# Questions and answers on a minibinder for MoaD

The target is the molybdenum cofactor biosynthesis protein MoaD from Desulfurella, a small sulfur-carrier protein. The binder is a 94-residue minibinder.

Target sequence: MIIRFYSTLREKVGKSVEINKDQVDIKSLIELLGIKDYIVDNNNLVIGTMILVNGKNILHINGLGTIVKNNDSVDFFPPAAGG

Starting binder sequence: DKKVIKKLIKILKKALKKLKKGKDFEKIVKNSYKEAMAVSKSKKIKKLYAKFFKGSEEMIEFYKKNGGKISKEDVIEYLKIHIKILLKILEALL

In silico complex, binder last:
């Protein structure tokens, strides 16, 4: 799966990473990537965070429980003022 | 300066109102940024706006490169949420 990072996340963890897993949910992926502290608060996404799986907002799929497969693209847009 | 903050709040509320119509979101965001830079003299306030508009520009560029995959509605919602967050920050400075 191809993971892309934007804005303040890009500065902290880089532009992208490739991960080879058959599947993973978004919550587990956030933990694996080490980005939880930037975009999650009390088990919820920080307001203004948008996460896209193949361009579709996870809030229209299954939220943090959304399943990502090995051939998917994931884009992490953190809060714009996430400093 | 509270007068400048009030002007900035008006600019953002105007942009938010226009975004609810769902048309020309790139132009709305760019014009809002130009207006804000023209009235702001504070380096701190300019930096705050720049951070907010950087995220907005990246979302707009993503939409332009991937227009068939991300919906226009999701782009507009992202932009609106970030304007609302910036409004809350500015209102707290009054």
């Amino acid at each position: 799966m191809i993971i892309r990072f934007y804005s303040t996340l890009r500065e902290k963890v880089g532009k992208s990473v490739e991960i080879n897993k058959d599947q993973v949910d978004i919550k587990s992926l956030i933990e694996l990537l080490g980005i939880k502290d930037y975009i999650v608060d009390n088990n919820n996404l920080v307001i203004g965070t948008m996460i896209l799986v193949n361009g579709k907002n996870i809030l229209h799929i299954n939220g943090l429980g959304t399943i990502v497969k090995n051939n998917d693209s994931v884009d992490f847009f953190p809060p714009a003022a996430g400093g | 300066d509270k007068k400048v903050i009030k002007k900035l709040i008006k600019i953002l509320k105007k942009a938010l109102k226009k975004l609810k119509k769902g048309k020309d979101f790139e132009k709305i965001v760019k014009n809002s940024y130009k207006e804000a830079m023209a009235v702001s003299k504070s380096k701190k306030i300019k930096k705050l706006y720049a951070k907010f508009f950087k995220g907005s520009e990246e979302m707009i560029e993503f939409y332009k490169k991937n227009g068939g995959k991300i919906s226009k509605e999701d782009v507009i919602e992202y932009l609106k949420i970030h304007i609302k967050i910036l409004l809350k920050i500015l209102e707290a400075l009054l």

Nothing here was measured at the bench: the structures and the binding outcomes are all computed predictions.

**Q:** What does the binding site look like?

A: The target offers three kinds of surface. Strand residues M50, L52 and F77 form a greasy patch. Charged residues lie around it: R4, R10, E11 and D75. The C-terminal tail, P78 to G83, is a loop of small residues and prolines, with G48 close by.

Q: How does the starting binder meet it?

A: It uses its third and fourth helices. From helix 3, M59 packs against target F77, F62 covers L52, D75 and F77, and E58 touches Y6 and hydrogen-bonds to the backbone of S7. From helix 4, Y78 lies on M50 and F77 and hydrogen-bonds to the backbone of P78, D74 reaches M50, N57 and H60, and H82 hydrogen-bonds to the backbone of G48 and A80. I70, in the loop between these helices, touches L52.

Each variant below carries one swap and is compared with the reference, the best design so far. The reference begins as the starting binder.

## F to N at position 62

Q: F62 is in helix 3, over target L52, D75 and F77. How does N do there?

A: It comes out behind in the prediction, so F62 stays. N62 gains a hydrogen bond to target Y6 and still touches F77, but contact with L52 and D75 is gone. A likely reason is that the smaller, polar side chain covers less of the greasy patch.

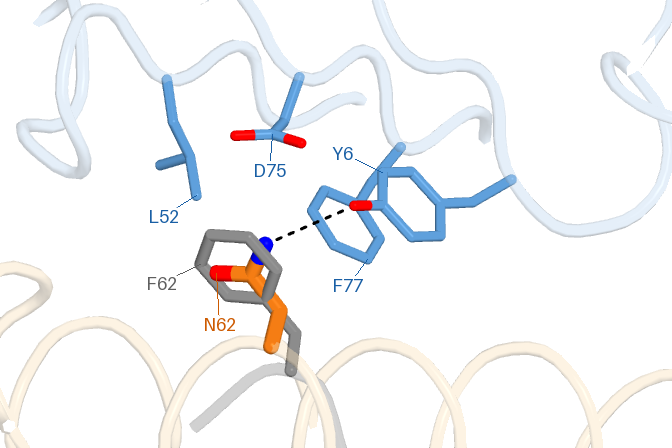
Close-up of F62N with target residues Y6, L52, D75 and F77; the old side chain is gray, the new one orange and the target's residues blue. Each close-up shows one of several predicted models, with close polar atoms joined by dashes; some don't hold up in repeat predictions, and the text doesn't count them.

## G to K at position 55

Q: Binder G55, in helix 3, makes only slight contact with target S7. What does a long, charged K do?

A: This variant is predicted to bind more weakly, and G55 is kept. That is surprising from the contacts alone: K55 hydrogen-bonds to S7 and to the backbone of P78 and P79, and it packs against A80. Meanwhile, binder Y78 loses its hydrogen bond to the backbone of P78. That loss may matter, but the contacts don't settle it.

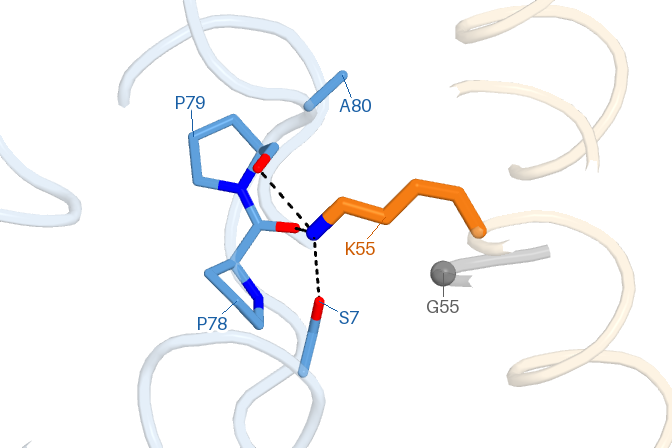
Close-up of G55K with target residues S7, P78, P79 and A80.

## M to Y at position 59

Q: M59, in helix 3, packs against target F77. Can an aromatic Y take its place?

A: It falls far behind in the prediction, and M59 stays. The model no longer settles on a reliable placement for the binder, so there are no new contacts to interpret. Perhaps the bulkier, more rigid ring doesn't suit a spot that flexible M fills.

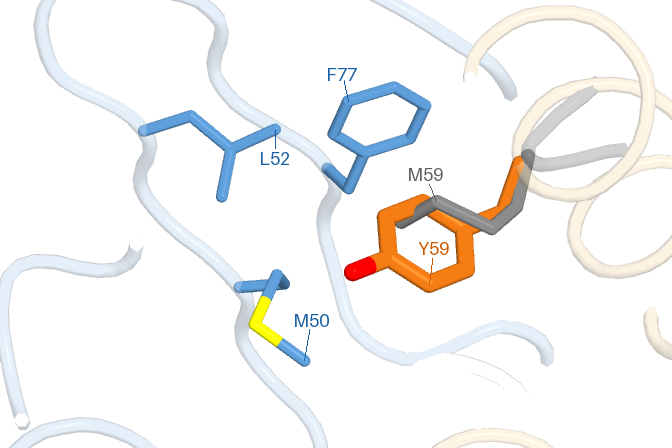
Close-up of M59Y with target residues M50, L52 and F77.

## F to M at position 52

Q: F52, in helix 3, lies at the edge of the target's tail, lightly touching A80 and A81. What does M change?

A: The prediction hardly moves, and the reference keeps F52. M52 packs more firmly against A80, but contact with one small alanine probably offers little to gain.

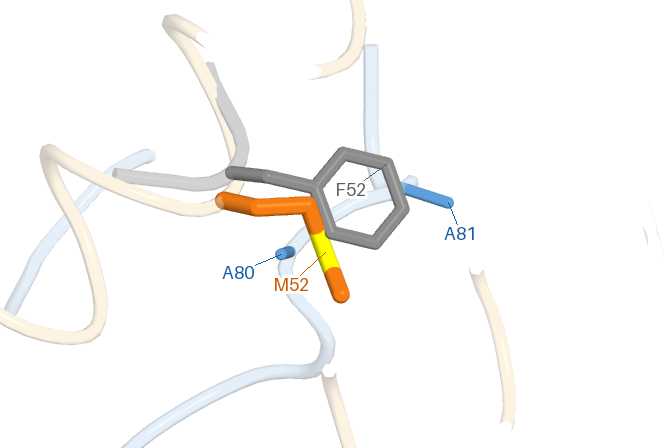
Close-up of F52M with target residues A80 and A81.

## K to R at position 51

Q: K51, in helix 3, grazes target A80. Does R, with the same positive charge, do more?

A: Predicted binding is about level with the reference, which goes forward unchanged. R51 makes fuller contact with A80, yet A80 has no charged side chain for it to pair with, which may be why nothing shifts.

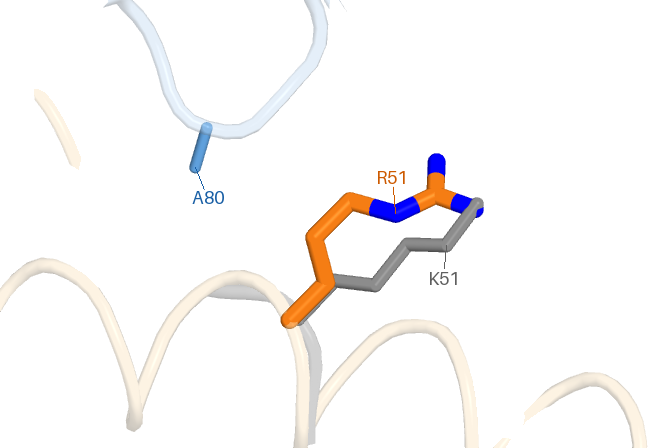
Close-up of K51R with target residue A80.

## F to Y at position 52

Q: Back at position 52, what if F becomes Y, keeping the ring but adding a hydroxyl?

A: No real difference is predicted, and F52 remains. Y52 loses even the light touch on A80 and A81. Since that touch was slight to begin with, losing it seems to cost little.

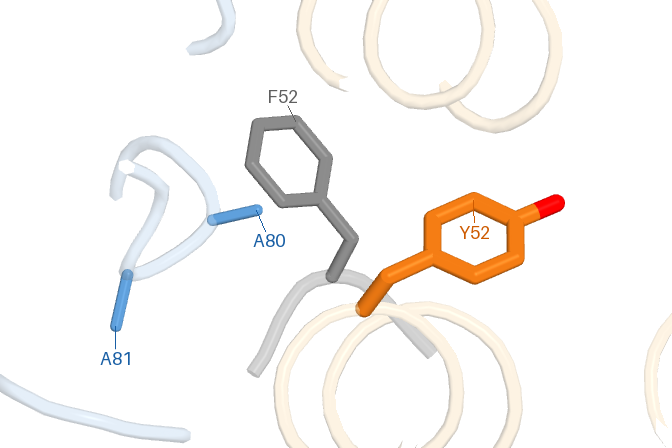
Close-up of F52Y with target residues A80 and A81.

## K to L at position 51

Q: What happens if K51 gives up its charge and becomes the greasy L?

A: The variant stays level with the reference in the prediction and is not adopted. L51 grazes target A80 just as K51 did. With so little contact either way, the side chain's charge appears to matter little here.

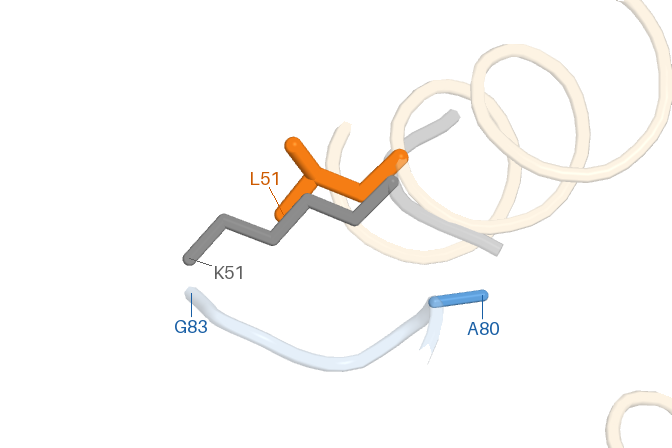
Close-up of K51L with target residues A80 and G83.

## F to W at position 52

Q: And W, the largest aromatic side chain, at position 52?

A: Again the prediction is essentially unchanged, so F52 stays. W52 touches A80 only lightly and no longer reaches A81. The extra size finds no extra target surface.

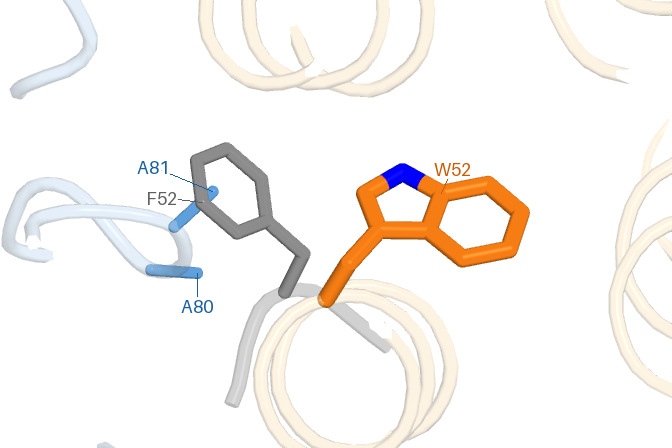
Close-up of F52W with target residues A80 and A81.

## Y to M at position 78

Q: Y78, in helix 4, packs against target M50 and F77 and hydrogen-bonds to the backbone of P78. Can M replace it?

A: It is predicted to bind far more weakly, and Y78 is retained. The model finds no dependable placement for this binder. M is greasy enough for M50 and F77, but it has neither the ring nor the hydroxyl, so it cannot replace the hydrogen bond; that is a plausible reason for the drop.

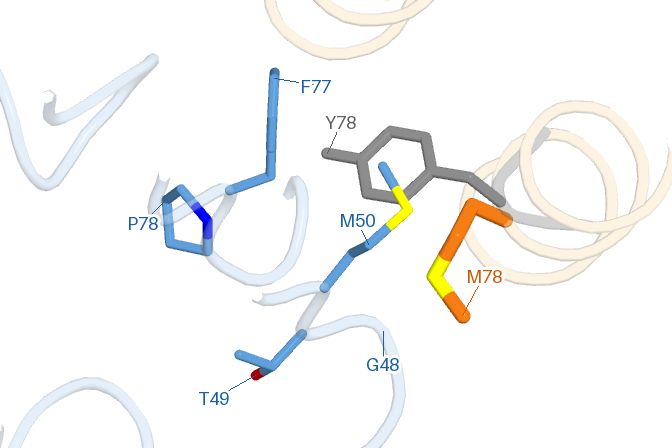
Close-up of Y78M with target residues G48, T49, M50, F77 and P78.

## F to G at position 53

Q: F53, in helix 3, has no lasting contact with the target. What if its side chain is removed altogether?

A: The prediction barely changes, and F53 is kept. G53 doesn't touch the target either. Elsewhere, binder H82 loses its packing on G48 and its hydrogen bond to the backbone of A80, yet the outcome holds, which hints that those H82 contacts carry little weight.

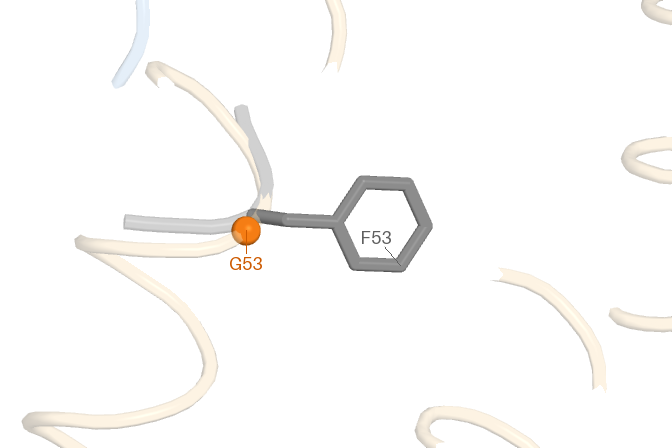
Close-up of F53G, with no target residue close enough to be drawn.

## F to R at position 62

Q: Position 62 again, where F covers L52, D75 and F77. What does a long, positively charged R do?

A: It comes out ahead in the prediction, and R62 joins the reference. The new side chain forms a salt bridge with target D75, hydrogen-bonds to Y6 and packs against R4, Y6 and F77. It gives up L52 and sits near the like charge of R4. Pairing with D75 probably outweighs both, something the shorter, uncharged N could not offer.

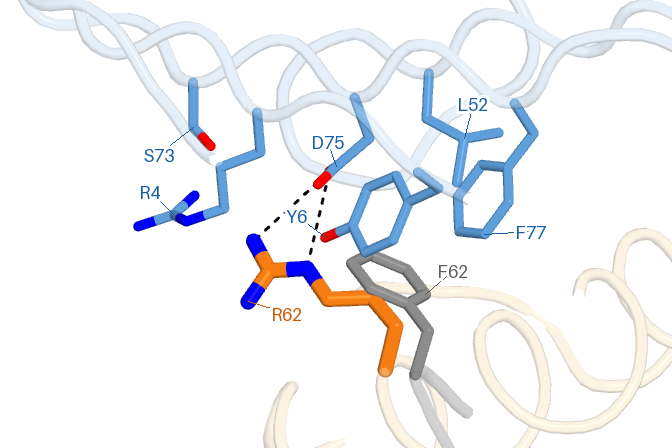
Close-up of F62R with target residues R4, Y6, L52, S73, D75 and F77.

## E to R at position 91

Q: E91 lies near the end of helix 4, without steady target contact. Does reversing its charge matter?

A: Hardly, according to the prediction, and E91 stays. R91 doesn't reach the target either. Binder K54 picks up a salt bridge with target E11, but with no visible benefit.

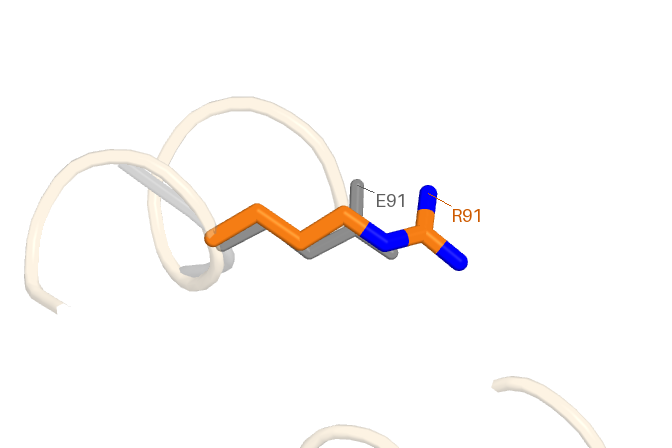
Close-up of E91R, with no target residue close enough to be drawn.

## H to Q at position 82

Q: H82, in helix 4, packs against target G48 and A80 and hydrogen-bonds to the backbone of A80. What does Q do instead?

A: This variant is predicted to bind more tightly, and Q82 is carried forward beside R62. Q82 hydrogen-bonds to the backbone of both G48 and A80 and still packs against A80. A polar side chain without the ring may suit this tight stretch of small residues better.

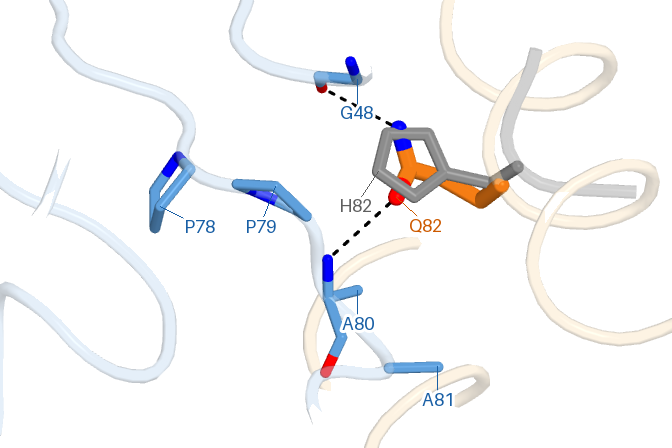
Close-up of H82Q with target residues G48, P78, P79, A80 and A81.

## S to L at position 42

Q: S42 is in a loop, away from the target. What follows from making it greasy with L?

A: It comes out behind in the prediction, so S42 stays. L42 doesn't touch the target, and F52 even gains packing on A80. The contacts give no explanation for the drop.

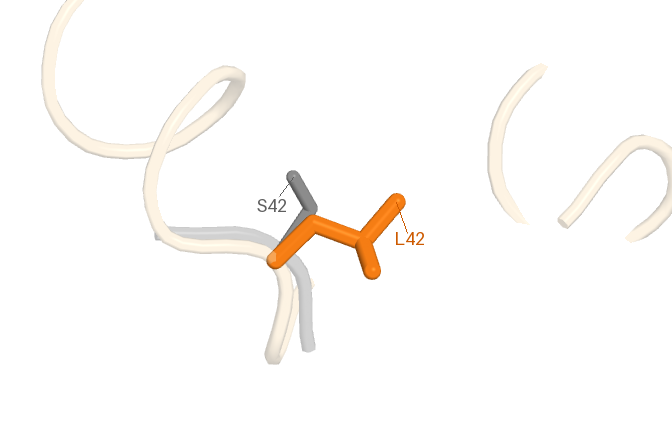
Close-up of S42L, with no target residue close enough to be drawn.

## E to L at position 77

Q: E77, in helix 4, packs against target M50. Would a greasy L be a better match?

A: The two are predicted to be about equal, and E77 is kept. L77 packs against M50 just as E77 did, while D74 regains contact with N57. Matching greasy to greasy seems to add little here, perhaps because M50 is already covered by Y78.

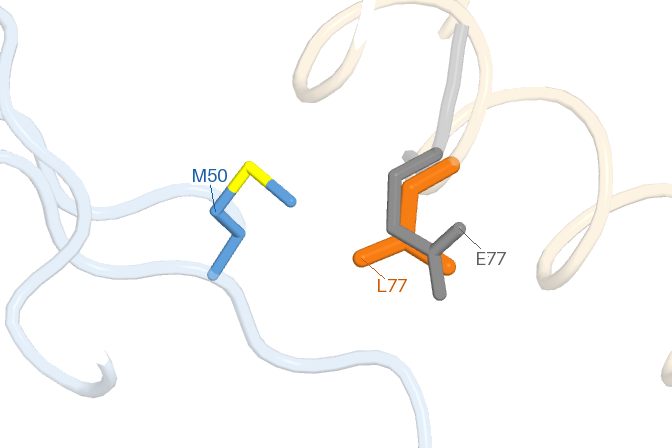
Close-up of E77L with target residue M50.

## Q to S at position 82

Q: Q82 hydrogen-bonds to the backbone of G48 and A80. What if it shrinks to S?

A: Predicted binding improves, and S82 replaces Q82 in the reference. S82 keeps the hydrogen bond to the backbone of A80 and the packing there, but loses the bond to G48. Nearby, K51 packs against T8, the backbone of F52 hydrogen-bonds with that of A80, and Y78 reaches P78. A smaller side chain may let the binder settle closer to the tail.

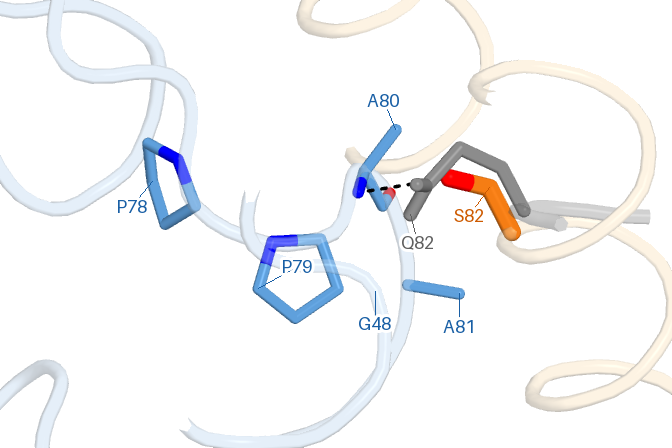
Close-up of Q82S with target residues G48, P78, P79, A80 and A81.

## E to A at position 73

Q: E73, in helix 4, has no steady target contact. Does trimming it to A, and losing its charge, matter?

A: The prediction shows no meaningful change, and E73 stays. Neither side chain meets the target, which fits the flat result.

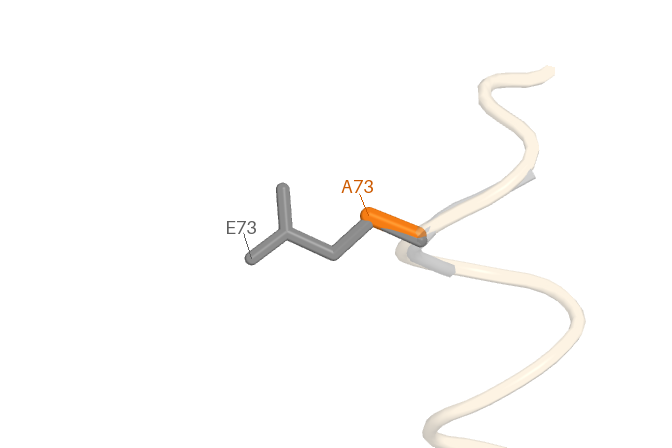
Close-up of E73A, with no target residue close enough to be drawn.

## The final design

Q: Which design finishes as the overall best?

A: The one carrying R62 and S82, two changes from the starting binder. It is predicted to bind far more tightly than the start, in a confidently modelled complex.

Final binder sequence: DKKVIKKLIKILKKALKKLKKGKDFEKIVKNSYKEAMAVSKSKKIKKLYAKFFKGSEEMIERYKKNGGKISKEDVIEYLKISIKILLKILEALL

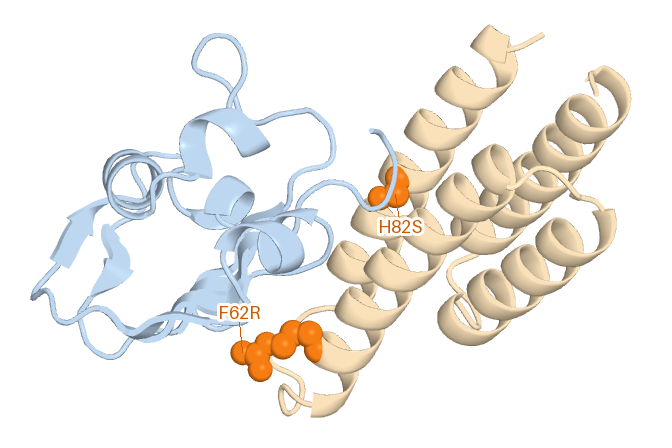
The whole final complex, with the target pale blue, the binder pale orange and the side chains that differ from the start shown as orange spheres.

## What this target wants from a binder

Q: Which positions carry the interface, and what does each need?

A: The predictions favor keeping Y78 and M59 over the greasy patch. In the final model Y78 covers M50, F77 and the start of the tail, and hydrogen-bonds to the backbone of P78 and A80. Only one replacement was tried at each position, M for Y78 and Y for M59, and both fell far behind.

Position 62 favors a long, positive side chain that can pair with D75 while lying along Y6 and F77. R beats F, and F beats N, so polarity alone is not enough. Position 82, facing A80, favors a small polar side chain: S beats Q, and Q beats H.

Q: What else helps hold the final model together?

A: E58 pairs with R10 and hydrogen-bonds to the backbone of S7, K54 pairs with E11, and I85 packs against P79 and A81. None of these positions was varied, so their importance is only inferred.

Q: What is best avoided?

A: The predictions speak against K at position 55, despite its many new contacts, and against L at position 42, for reasons the contacts don't show. Counting contacts is therefore a poor guide on its own. Positions 51 and 52 tolerate every side chain tried, though those swaps were tested before R62 and S82 were in place. Single swaps at 53, 73, 77 and 91 also change little, so effort is better spent where the binder meets D75, the greasy patch and the tail.